The binder, a nanobody, covered a mainly helical surface of a DUF4296 domain-containing protein from Candidatus Uhrbacteria. One stretch of helix offered mostly hydrophobic side chains, and another carried glutamates, a tyrosine and arginines.

Target sequence: MNKLILSLAAVSFLGAGCFSQPSDSITPEPIAAPPQEVPSATVPVMNSAAKTESLNLMLEVGQLLIDASTAGVDATQLSAWEEEGYVGSRAIRDEDYEAAVTAFTGLRAKLVAAIAAAQ

Starting nanobody: QVQLQESGGGLVQAGGSLRLSCAASGNIFSILAMGWYRQAPGKEREFVAAIFSTGRTDYADSVKGRFTISRDNAKNTVYLQMNSLKPEDTAVYYCASISGRYWGQGTQVTVSS

Computed backbone of the complex, before any changes:
Amino acid sequence: MNKLILSLAAVSFLGAGCFSQPSDSITPEPIAAPPQEVPSATVPVMNSAAKTESLNLMLEVGQLLIDASTAGVDATQLSAWEEEGYVGSRAIRDEDYEAAVTAFTGLRAKLVAAIAAAQ
Amino acid sequence: QVQLQESGGGLVQAGGSLRLSCAASGNIFSILAMGWYRQAPGKEREFVAAIFSTGRTDYADSVKGRFTISRDNAKNTVYLQMNSLKPEDTAVYYCASISGRYWGQGTQVTVSS
């Protein structure tokens, strides 16, 4: 994925001189996933699995939106689904991973169906 | 395959302004919700602003009223106008699709007091 962590986090000072020093930051990143590992005292191991699922679904839906556009799905419908995907992305930012999974699973089904119908 | 490249970062005094640009390659840019994220040293990456294909926008509370996201679909470019900059805005700024599928390499913004 990203990206985020898969490369060393680098603190780069473009134009400030030629030295850049990799931070000892535990999780350098940048090929993909959004960051946010905010702890929640009330959320056990199950939230961890839902987090992973929600992030994977978000990426899948993002690709499906592109696939739907390529397949010729109506632009107004794509814009509405773009907004629906953002609801899931905000749920992730709020650490409501179950809500994110629900939103993305529903959206995925709609996108898959629309792509099939457009072919 | 969308590739994103940020530009416009730099060093600026507190209270100053910068405009970031994010040029996208690829012929599907106009259908992507795009955003800006930032990551300060030792901190988690955080959401800054989003703009949808319709032009609708959303902002993190910490930047509302100071930052403006915009897009020019004819140029496949997203902008972030940053006004009234504060030292806490110092970070690497990333352009990304809202789904997290595509990310730029980042541009450094440093706000000195």
């Amino acid at each position: 994925m990203n990206k985020l962590i898969l490369s060393l986090a680098a603190v780069s000072f473009l134009g400030a001189g030629c030295f850049s020093q990799p931070s000892d930051s535990i999780t350098p990143e940048p090929i993909a996933a959004p960051p946010q590992e905010v702890p929640s005292a009330t959320v056990p191991v199950m939230n961890s699995a839902a987090k992973t699922e929600s992030l994977n679904l978000m990426l899948e839906v993002g690709q499906l939106l592109i696939d739907a556009s390529t397949a010729g799905v109506d632009a107004t419908q794509l814009s509405a689904w773009e907004e629906e995907g953002y609801v899931g992305s905000r749920a992730i930012r709020d650490e409501d991973y179950e809500a994110a999974v629900t939103a993305f699973t529903g959206l995925r089904a709609k996108l898959v169906a629309a792509i099939a119908a457009a072919q | 395959q969308v590739q994103l490249q940020e530009s416009g970062g730099g060093l600026v005094q507190a209270g100053g302004s910068l405009r970031l640009s994010c040029a996208a390659s690829g012929n599907i840019f106009s259908i992507l919700a795009m955003g800006w994220y930032r990551q300060a040293p030792g901190k988690e990456r955080e959401f800054v602003a989003a703009i949808f294909s319709t032009g609708r926008t959303d902002y993190a509370d910490s930047v509302k009223g100071r930052f403006t996201i915009s897009r020019d679909n004819a140029k496949n470019t997203v902008y972030l106008q940053m006004n009234s900059l504060k030292p806490e805005d110092t970070a690497v700024y990333y352009c990304a699709s809202i789904s997290g599928r595509y990310w730029g390499q980042g541009t450094q913004v440093t706000v000195s007091s």

Numbering is sequential along each chain and follows no antibody scheme. At the start, the binder's CDR2 loop lay along the target from Ser79 to Tyr86, CDR1 met Ile66 and Glu82, and CDR3 reached Gln63, Ile66 and Tyr86. All structures and changes in binding described here were computed, and none was measured. Each variant was made from the best design so far, called the reference, and compared with it.

S53R/R101Q made the modelled interaction stronger. In CDR2, Ser53 had hydrogen-bonded to the target's Ser79 and Glu82; arginine kept the Ser79 bond and reached Ala75, lying against it and bonding to its backbone. In CDR3, Gln101 preserved the hydrogen bond to target Gln63 and added packing against Gly62. The binder shifted, and its Ile28 left target Ile66. Both swaps entered the reference, their separate contributions unknown.

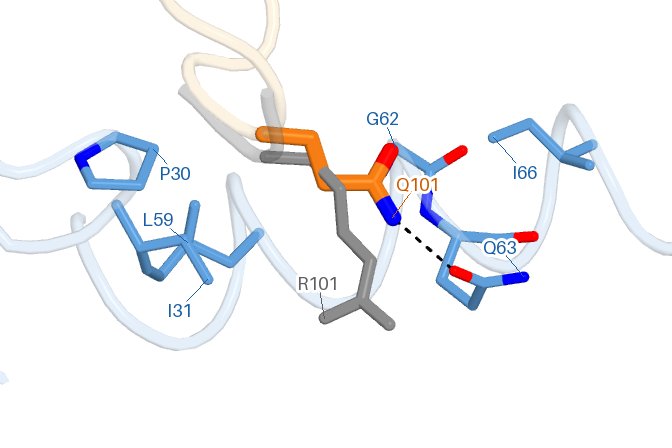
R101Q is shown near target Leu59, Gly62, Gln63 and Ile66, with the old side chain gray, the new one orange and target residues blue. Throughout, dashed lines are the polar contacts of just the one model drawn; the text goes by what most predictions agree on, which may be fewer bonds.

R56P/G100I was a far poorer predicted binder. Proline removed the salt bridge between CDR2 and target Glu83 and made no lasting contact in return. In CDR3, Gly100 had only grazed target Leu59, whereas isoleucine lay against Gly62 and Ile66. The binder moved, separating its Leu32 from target Ile66, so the new packing came at the expense of existing contacts.

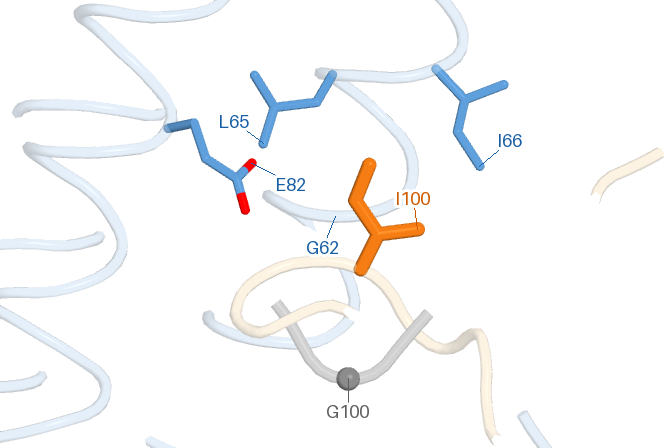
G100I is shown with target Gly62, Leu65, Ile66 and Glu82, the old binder laid onto the new pose.

With I98F/G100M, both in CDR3, the modelled interface deteriorated. Phe98 kept isoleucine's contact with target Tyr86 and extended to Leu65 and Gly85, while Met100 reached target Met58. The added hydrophobic contacts did not explain the decline, although a shift in pose suggested that the extra bulk fitted awkwardly.

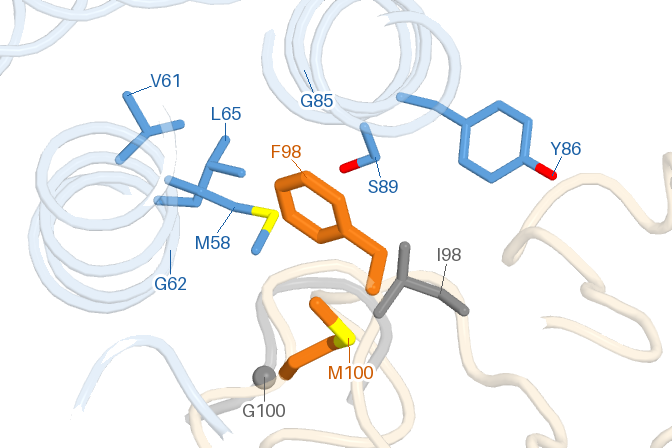
I98F/G100M is shown among target Met58, Leu65, Gly85 and Tyr86.

D58G/G100Y left the modelled interaction much weaker. In CDR2, Asp58 had rested against target Tyr86, hydrogen-bonded to it and formed a salt bridge with Arg90. Glycine removed that carboxylate, while tyrosine put a large ring where CDR3 had had no side chain. The variant could not be placed reliably on the target, so its contacts were unknown.

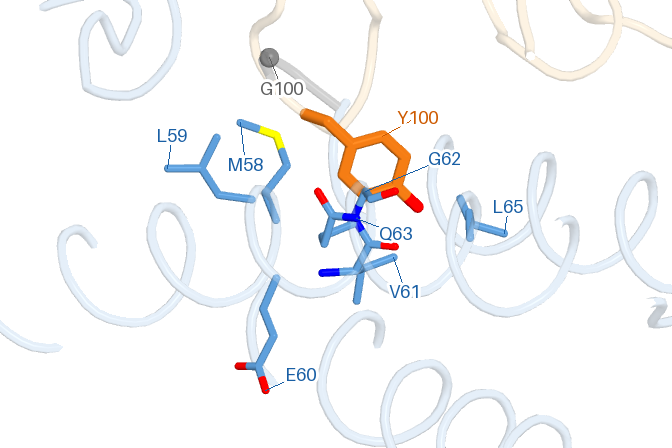
G100Y is laid onto the earlier design's pose beside target Met58, Leu59, Gly62 and Gln63.

The modelled interface deteriorated sharply with R53T/Q101T. Thr53 still hydrogen-bonded to target Ser79 but lost arginine's hold on Ala75. Thr101 merely brushed the target's Leu59, Gly62 and Gln63, without glutamine's hydrogen bond. Threonine is polar but short, and it probably lacked the reach needed at one or both sites.

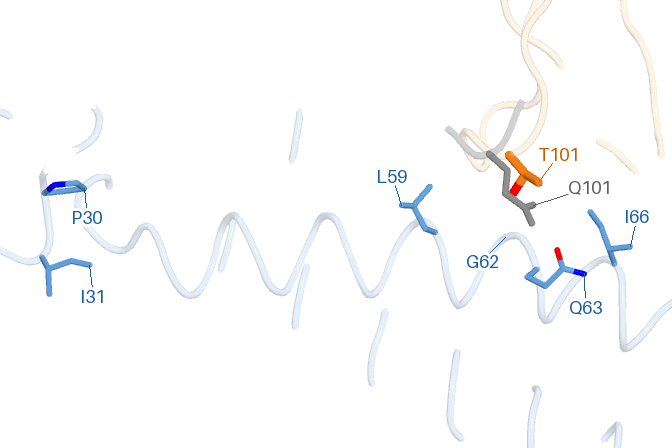
Q101T is shown facing target Leu59, Gly62, Gln63 and Ile66.

A33V/Y102H gave a much poorer predicted binder. In CDR1, Ala33 had bonded through its backbone to target Glu82; valine exchanged that bond for packing against Glu82 and Tyr86. In CDR3, histidine failed to keep tyrosine's contact with target Ile66. The branched valine may have held the backbone away from its partner, and the smaller, more polar ring may have suited isoleucine less well.

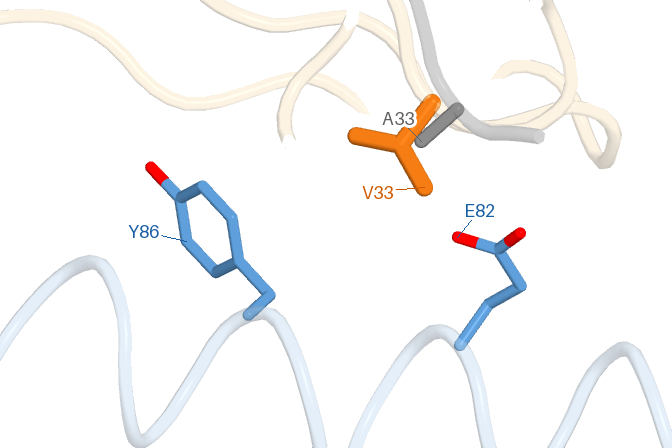
A33V is shown beside target Glu82 and Tyr86.

After G100P/Y102R, the modelled interaction became far weaker. Pro100 settled against the target's Gly62 and Ile66, but Arg102 gave up tyrosine's packing on Ile66 and only skimmed Gln63. As the pose changed, binder Leu32 also left that isoleucine. A stiffened CDR3 and a charge beside a hydrophobic patch were both plausible causes.

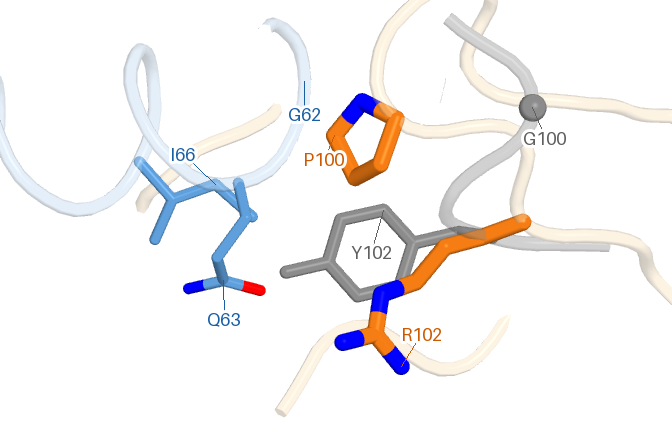
G100P/Y102R is shown with target Gly62, Gln63 and Ile66, the old binder laid onto the new pose.

I98T/Q101H was a poorer predicted binder. Thr98 stayed against target Tyr86, and His101 kept the bond to target Gln63 while adding one to the Leu59 backbone and packing more broadly. Elsewhere, binder Leu32 lost target Ile66, and binder Arg53 lost its bond to Ser79. Those losses, or threonine's smaller hydrophobic surface, may have outweighed the gains.

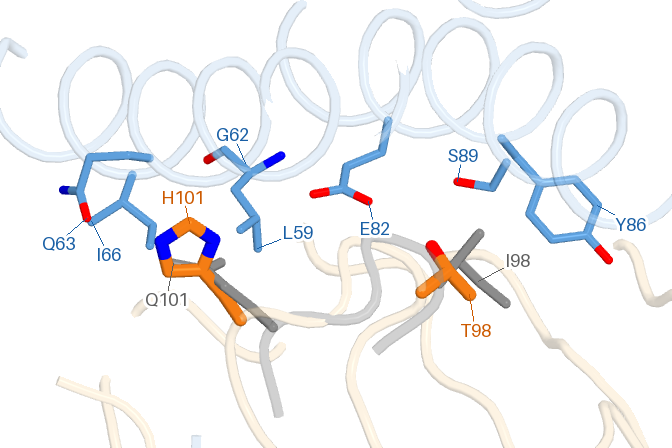
I98T/Q101H is shown with target Leu59, Gln63, Ile66 and Tyr86.

I98M/S99N weakened the modelled interaction greatly. Like isoleucine, Met98 leaned on target Tyr86. Its CDR3 neighbor Ser99 had hardly reached the target's Met58, Leu59 and Gly62, and asparagine now sat against Gly62. The pose shifted, but these modest contact changes did not account for so large a decline.

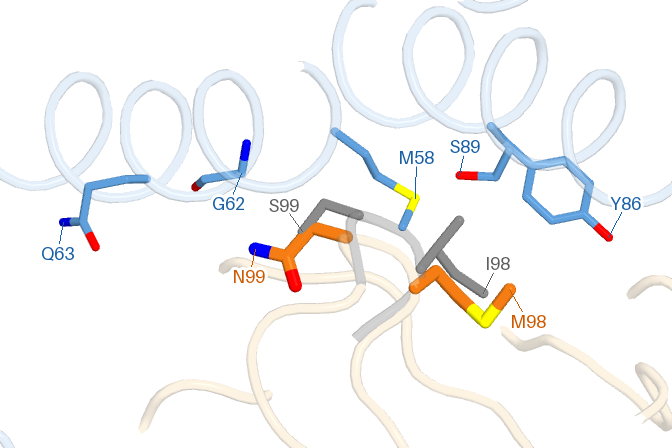
I98M/S99N is shown near target Met58, Gly62 and Tyr86.

With R56K/Q101E, the modelled interface deteriorated severely. Lys56 retained the salt bridge to target Glu83 but not arginine's packing against it. Glu101 traded glutamine's contacts with target Gly62 and Gln63 for packing on Ile66 and a salt bridge to Lys3, outside the helical site. The binder shifted, and its Arg53 no longer bonded to target Ser79. Pairing charges was apparently no substitute for the earlier fit.

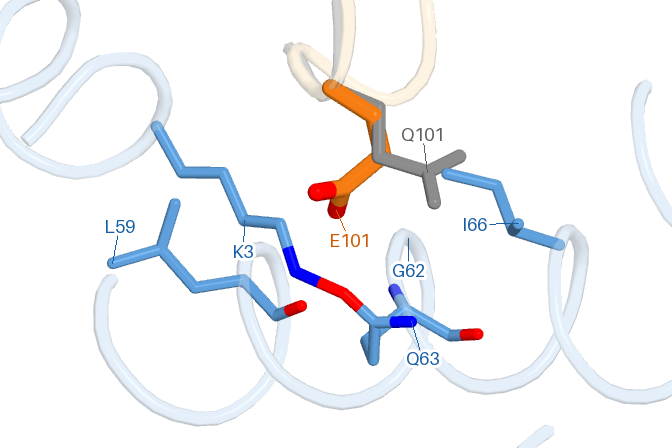
Q101E is shown with target Lys3, Gln63 and Ile66, the old binder laid onto the new pose.

D58N/Q101E produced a far poorer predicted binder, with no dependable pose. Asparagine removed the charge that had paired binder Asp58 with target Arg90, and glutamate replaced the amide that had bonded to target Gln63. Each swap nearly preserved shape, which suggested that charge or hydrogen bonding mattered at one site or both.

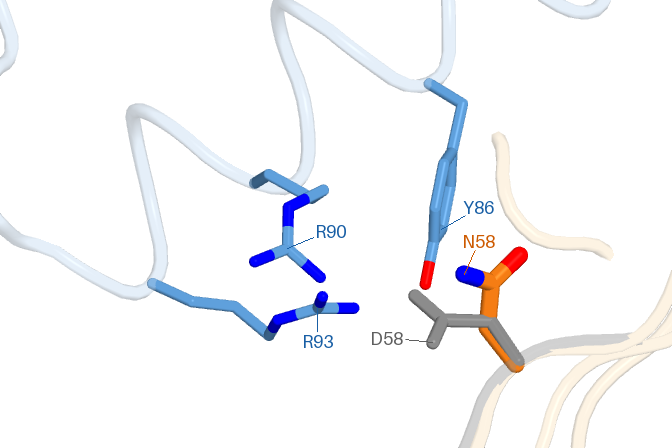
D58N is laid onto the earlier design's pose beside target Tyr86, Arg90 and Arg93.

The modelled interaction was much weaker for R53K/D58S, whose position on the target also remained uncertain. Lysine kept the charge of binder Arg53, which had bonded to target Ala75 and Ser79, but lacked its broad array of hydrogen-bond donors. Ser58 could not replace the salt bridge to target Arg90. Either CDR2 change could have been responsible.

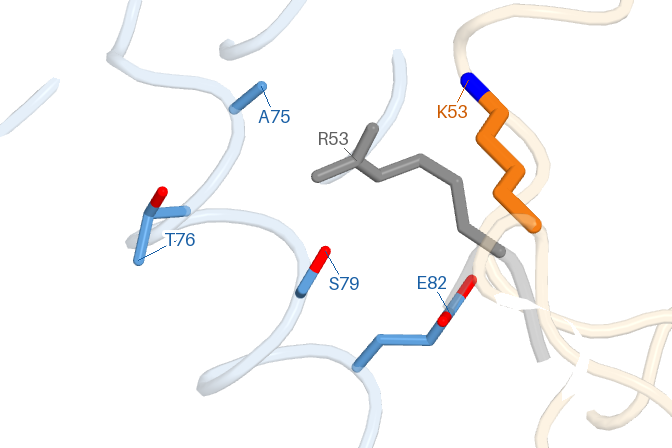
R53K is laid onto the earlier design's pose beside target Ala75, Ser79 and Glu82.

S30G/S99F improved the modelled interface. Position 30, in CDR1, had no persistent target contact before or after. Where Ser99 had made only glancing contact, phenylalanine lay against the target's Met58, Gly62, Leu65, Glu82, Gly85, Tyr86 and Phe104. Glycines leave hollows on a helix surface, and the ring plausibly filled such a space, though its effect was not separated from that of S30G. Binder Gln101 lost its bond to target Gln63 and gained contact with Ile66. This variant became the reference.

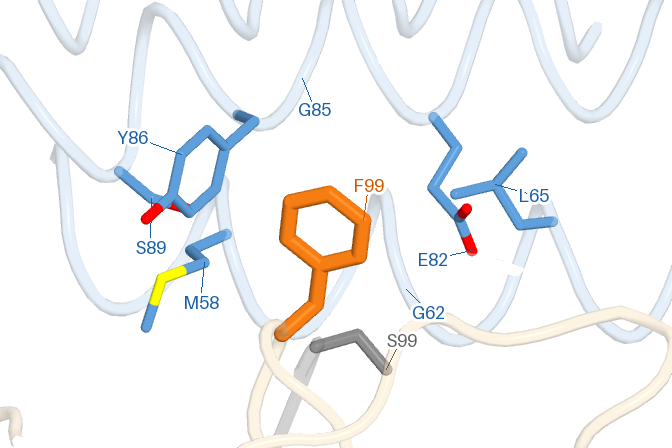
S99F is shown among target Met58, Gly62, Leu65, Gly85 and Tyr86.

A50S/D58N, both in CDR2, made the modelled interaction weaker. Ser50 replaced alanine's packing against target Tyr86 with a hydrogen bond. Asn58 still touched that ring but lost aspartate's hydrogen bond to it, along with salt bridges that by now reached both Arg90 and Arg93 of the target. Binder Phe99 also parted from the tyrosine. The new polar contact seemed insufficient to repay these losses.

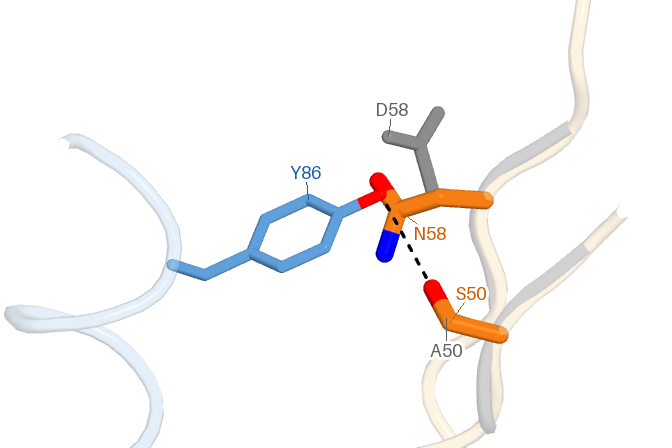
A50S/D58N is shown with target Tyr86, the old binder laid onto the new pose.

A33G/I98L was a better predicted binder. Gly33 gave up alanine's packing against target Glu82 but kept the backbone hydrogen bond, and Leu98 now touched that glutamate as well as Tyr86. Binder Leu32 gained target Leu65, while Arg56 and Phe99 lost their packing against target Glu83 and Phe104, respectively. Removing a methyl group and moving a branch point may together have allowed a closer fit. Both swaps were carried forward.

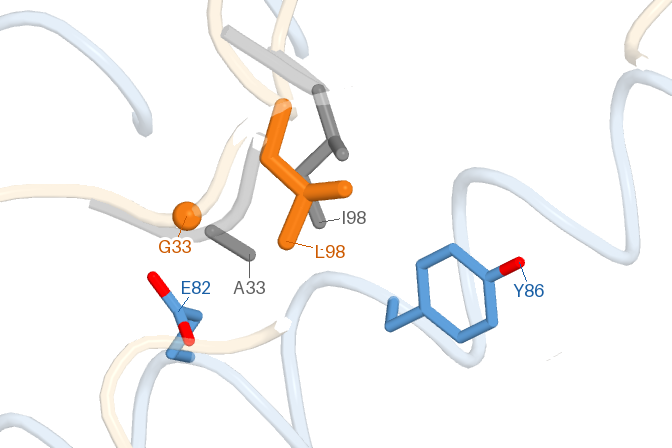
A33G/I98L is shown beside target Glu82 and Tyr86.

With R53H/F99W, the modelled interface deteriorated. His53 hydrogen-bonded to target Ser79 and Glu82 but lacked arginine's contacts with Ala75 and Leu78. Trp99 added target Val61 and a hydrogen bond to Glu82, yet lost Tyr86, and binder Leu98 came away from the glutamate. Histidine may have been too short, or tryptophan too large for the hollow.

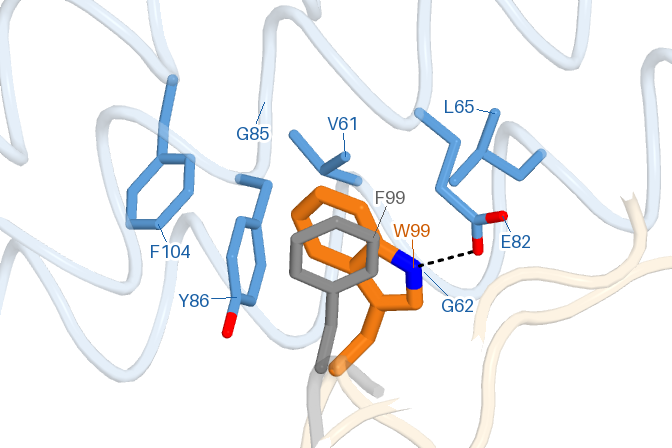
F99W is shown with target Val61, Leu65, Glu82 and Tyr86, the old binder laid onto the new pose.

The best design overall carried S30G/A33G/S53R/I98L/S99F/R101Q. It was a far better predicted binder than the starting nanobody, and its interface was modelled with confidence.

Final nanobody: QVQLQESGGGLVQAGGSLRLSCAASGNIFGILGMGWYRQAPGKEREFVAAIFRTGRTDYADSVKGRFTISRDNAKNTVYLQMNSLKPEDTAVYYCASLFGQYWGQGTQVTVSS

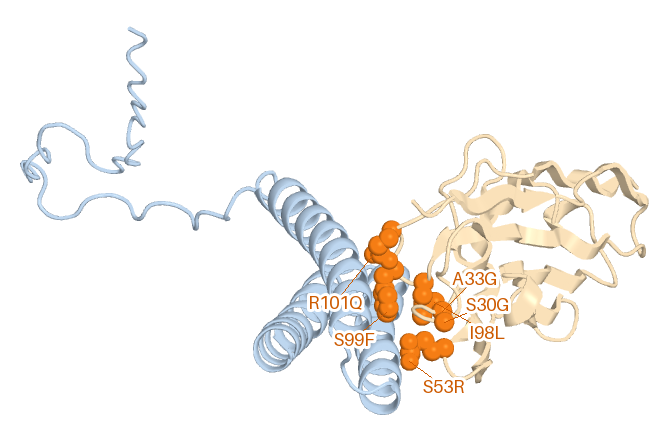
The whole final complex is shown with the target pale blue, the binder pale orange and the side chains that differ from the start as orange spheres.

Because swaps always came in pairs, the preferences at single positions remained inferences. At the center of the site, the predictions favored phenylalanine at binder position 99, spanning target Gly62 and Gly85, and leucine at 98, which joined binder Ala50 and Phe52 around target Tyr86. A very small residue at binder position 33 went with an intact backbone bond to target Glu82.

Around this core, they favored a long arginine at 53 reaching target Ala75 and Ser79, another at 56 opposite target Glu83, and aspartate at 58 for target Tyr86 and the nearby arginines. Along the other helix, they favored neutral glutamine at 101, with the binder's Ile31, Leu32 and Tyr102 covering target Ile66.

The changes to avoid, by these predictions, were removing the binder's charge at 58, shortening Arg53, replacing Arg56, Gly100 or Tyr102, and introducing valine at 33, tryptophan at 99 or glutamate at 101. Extra contacts often failed to improve predicted binding when established ones were lost in exchange.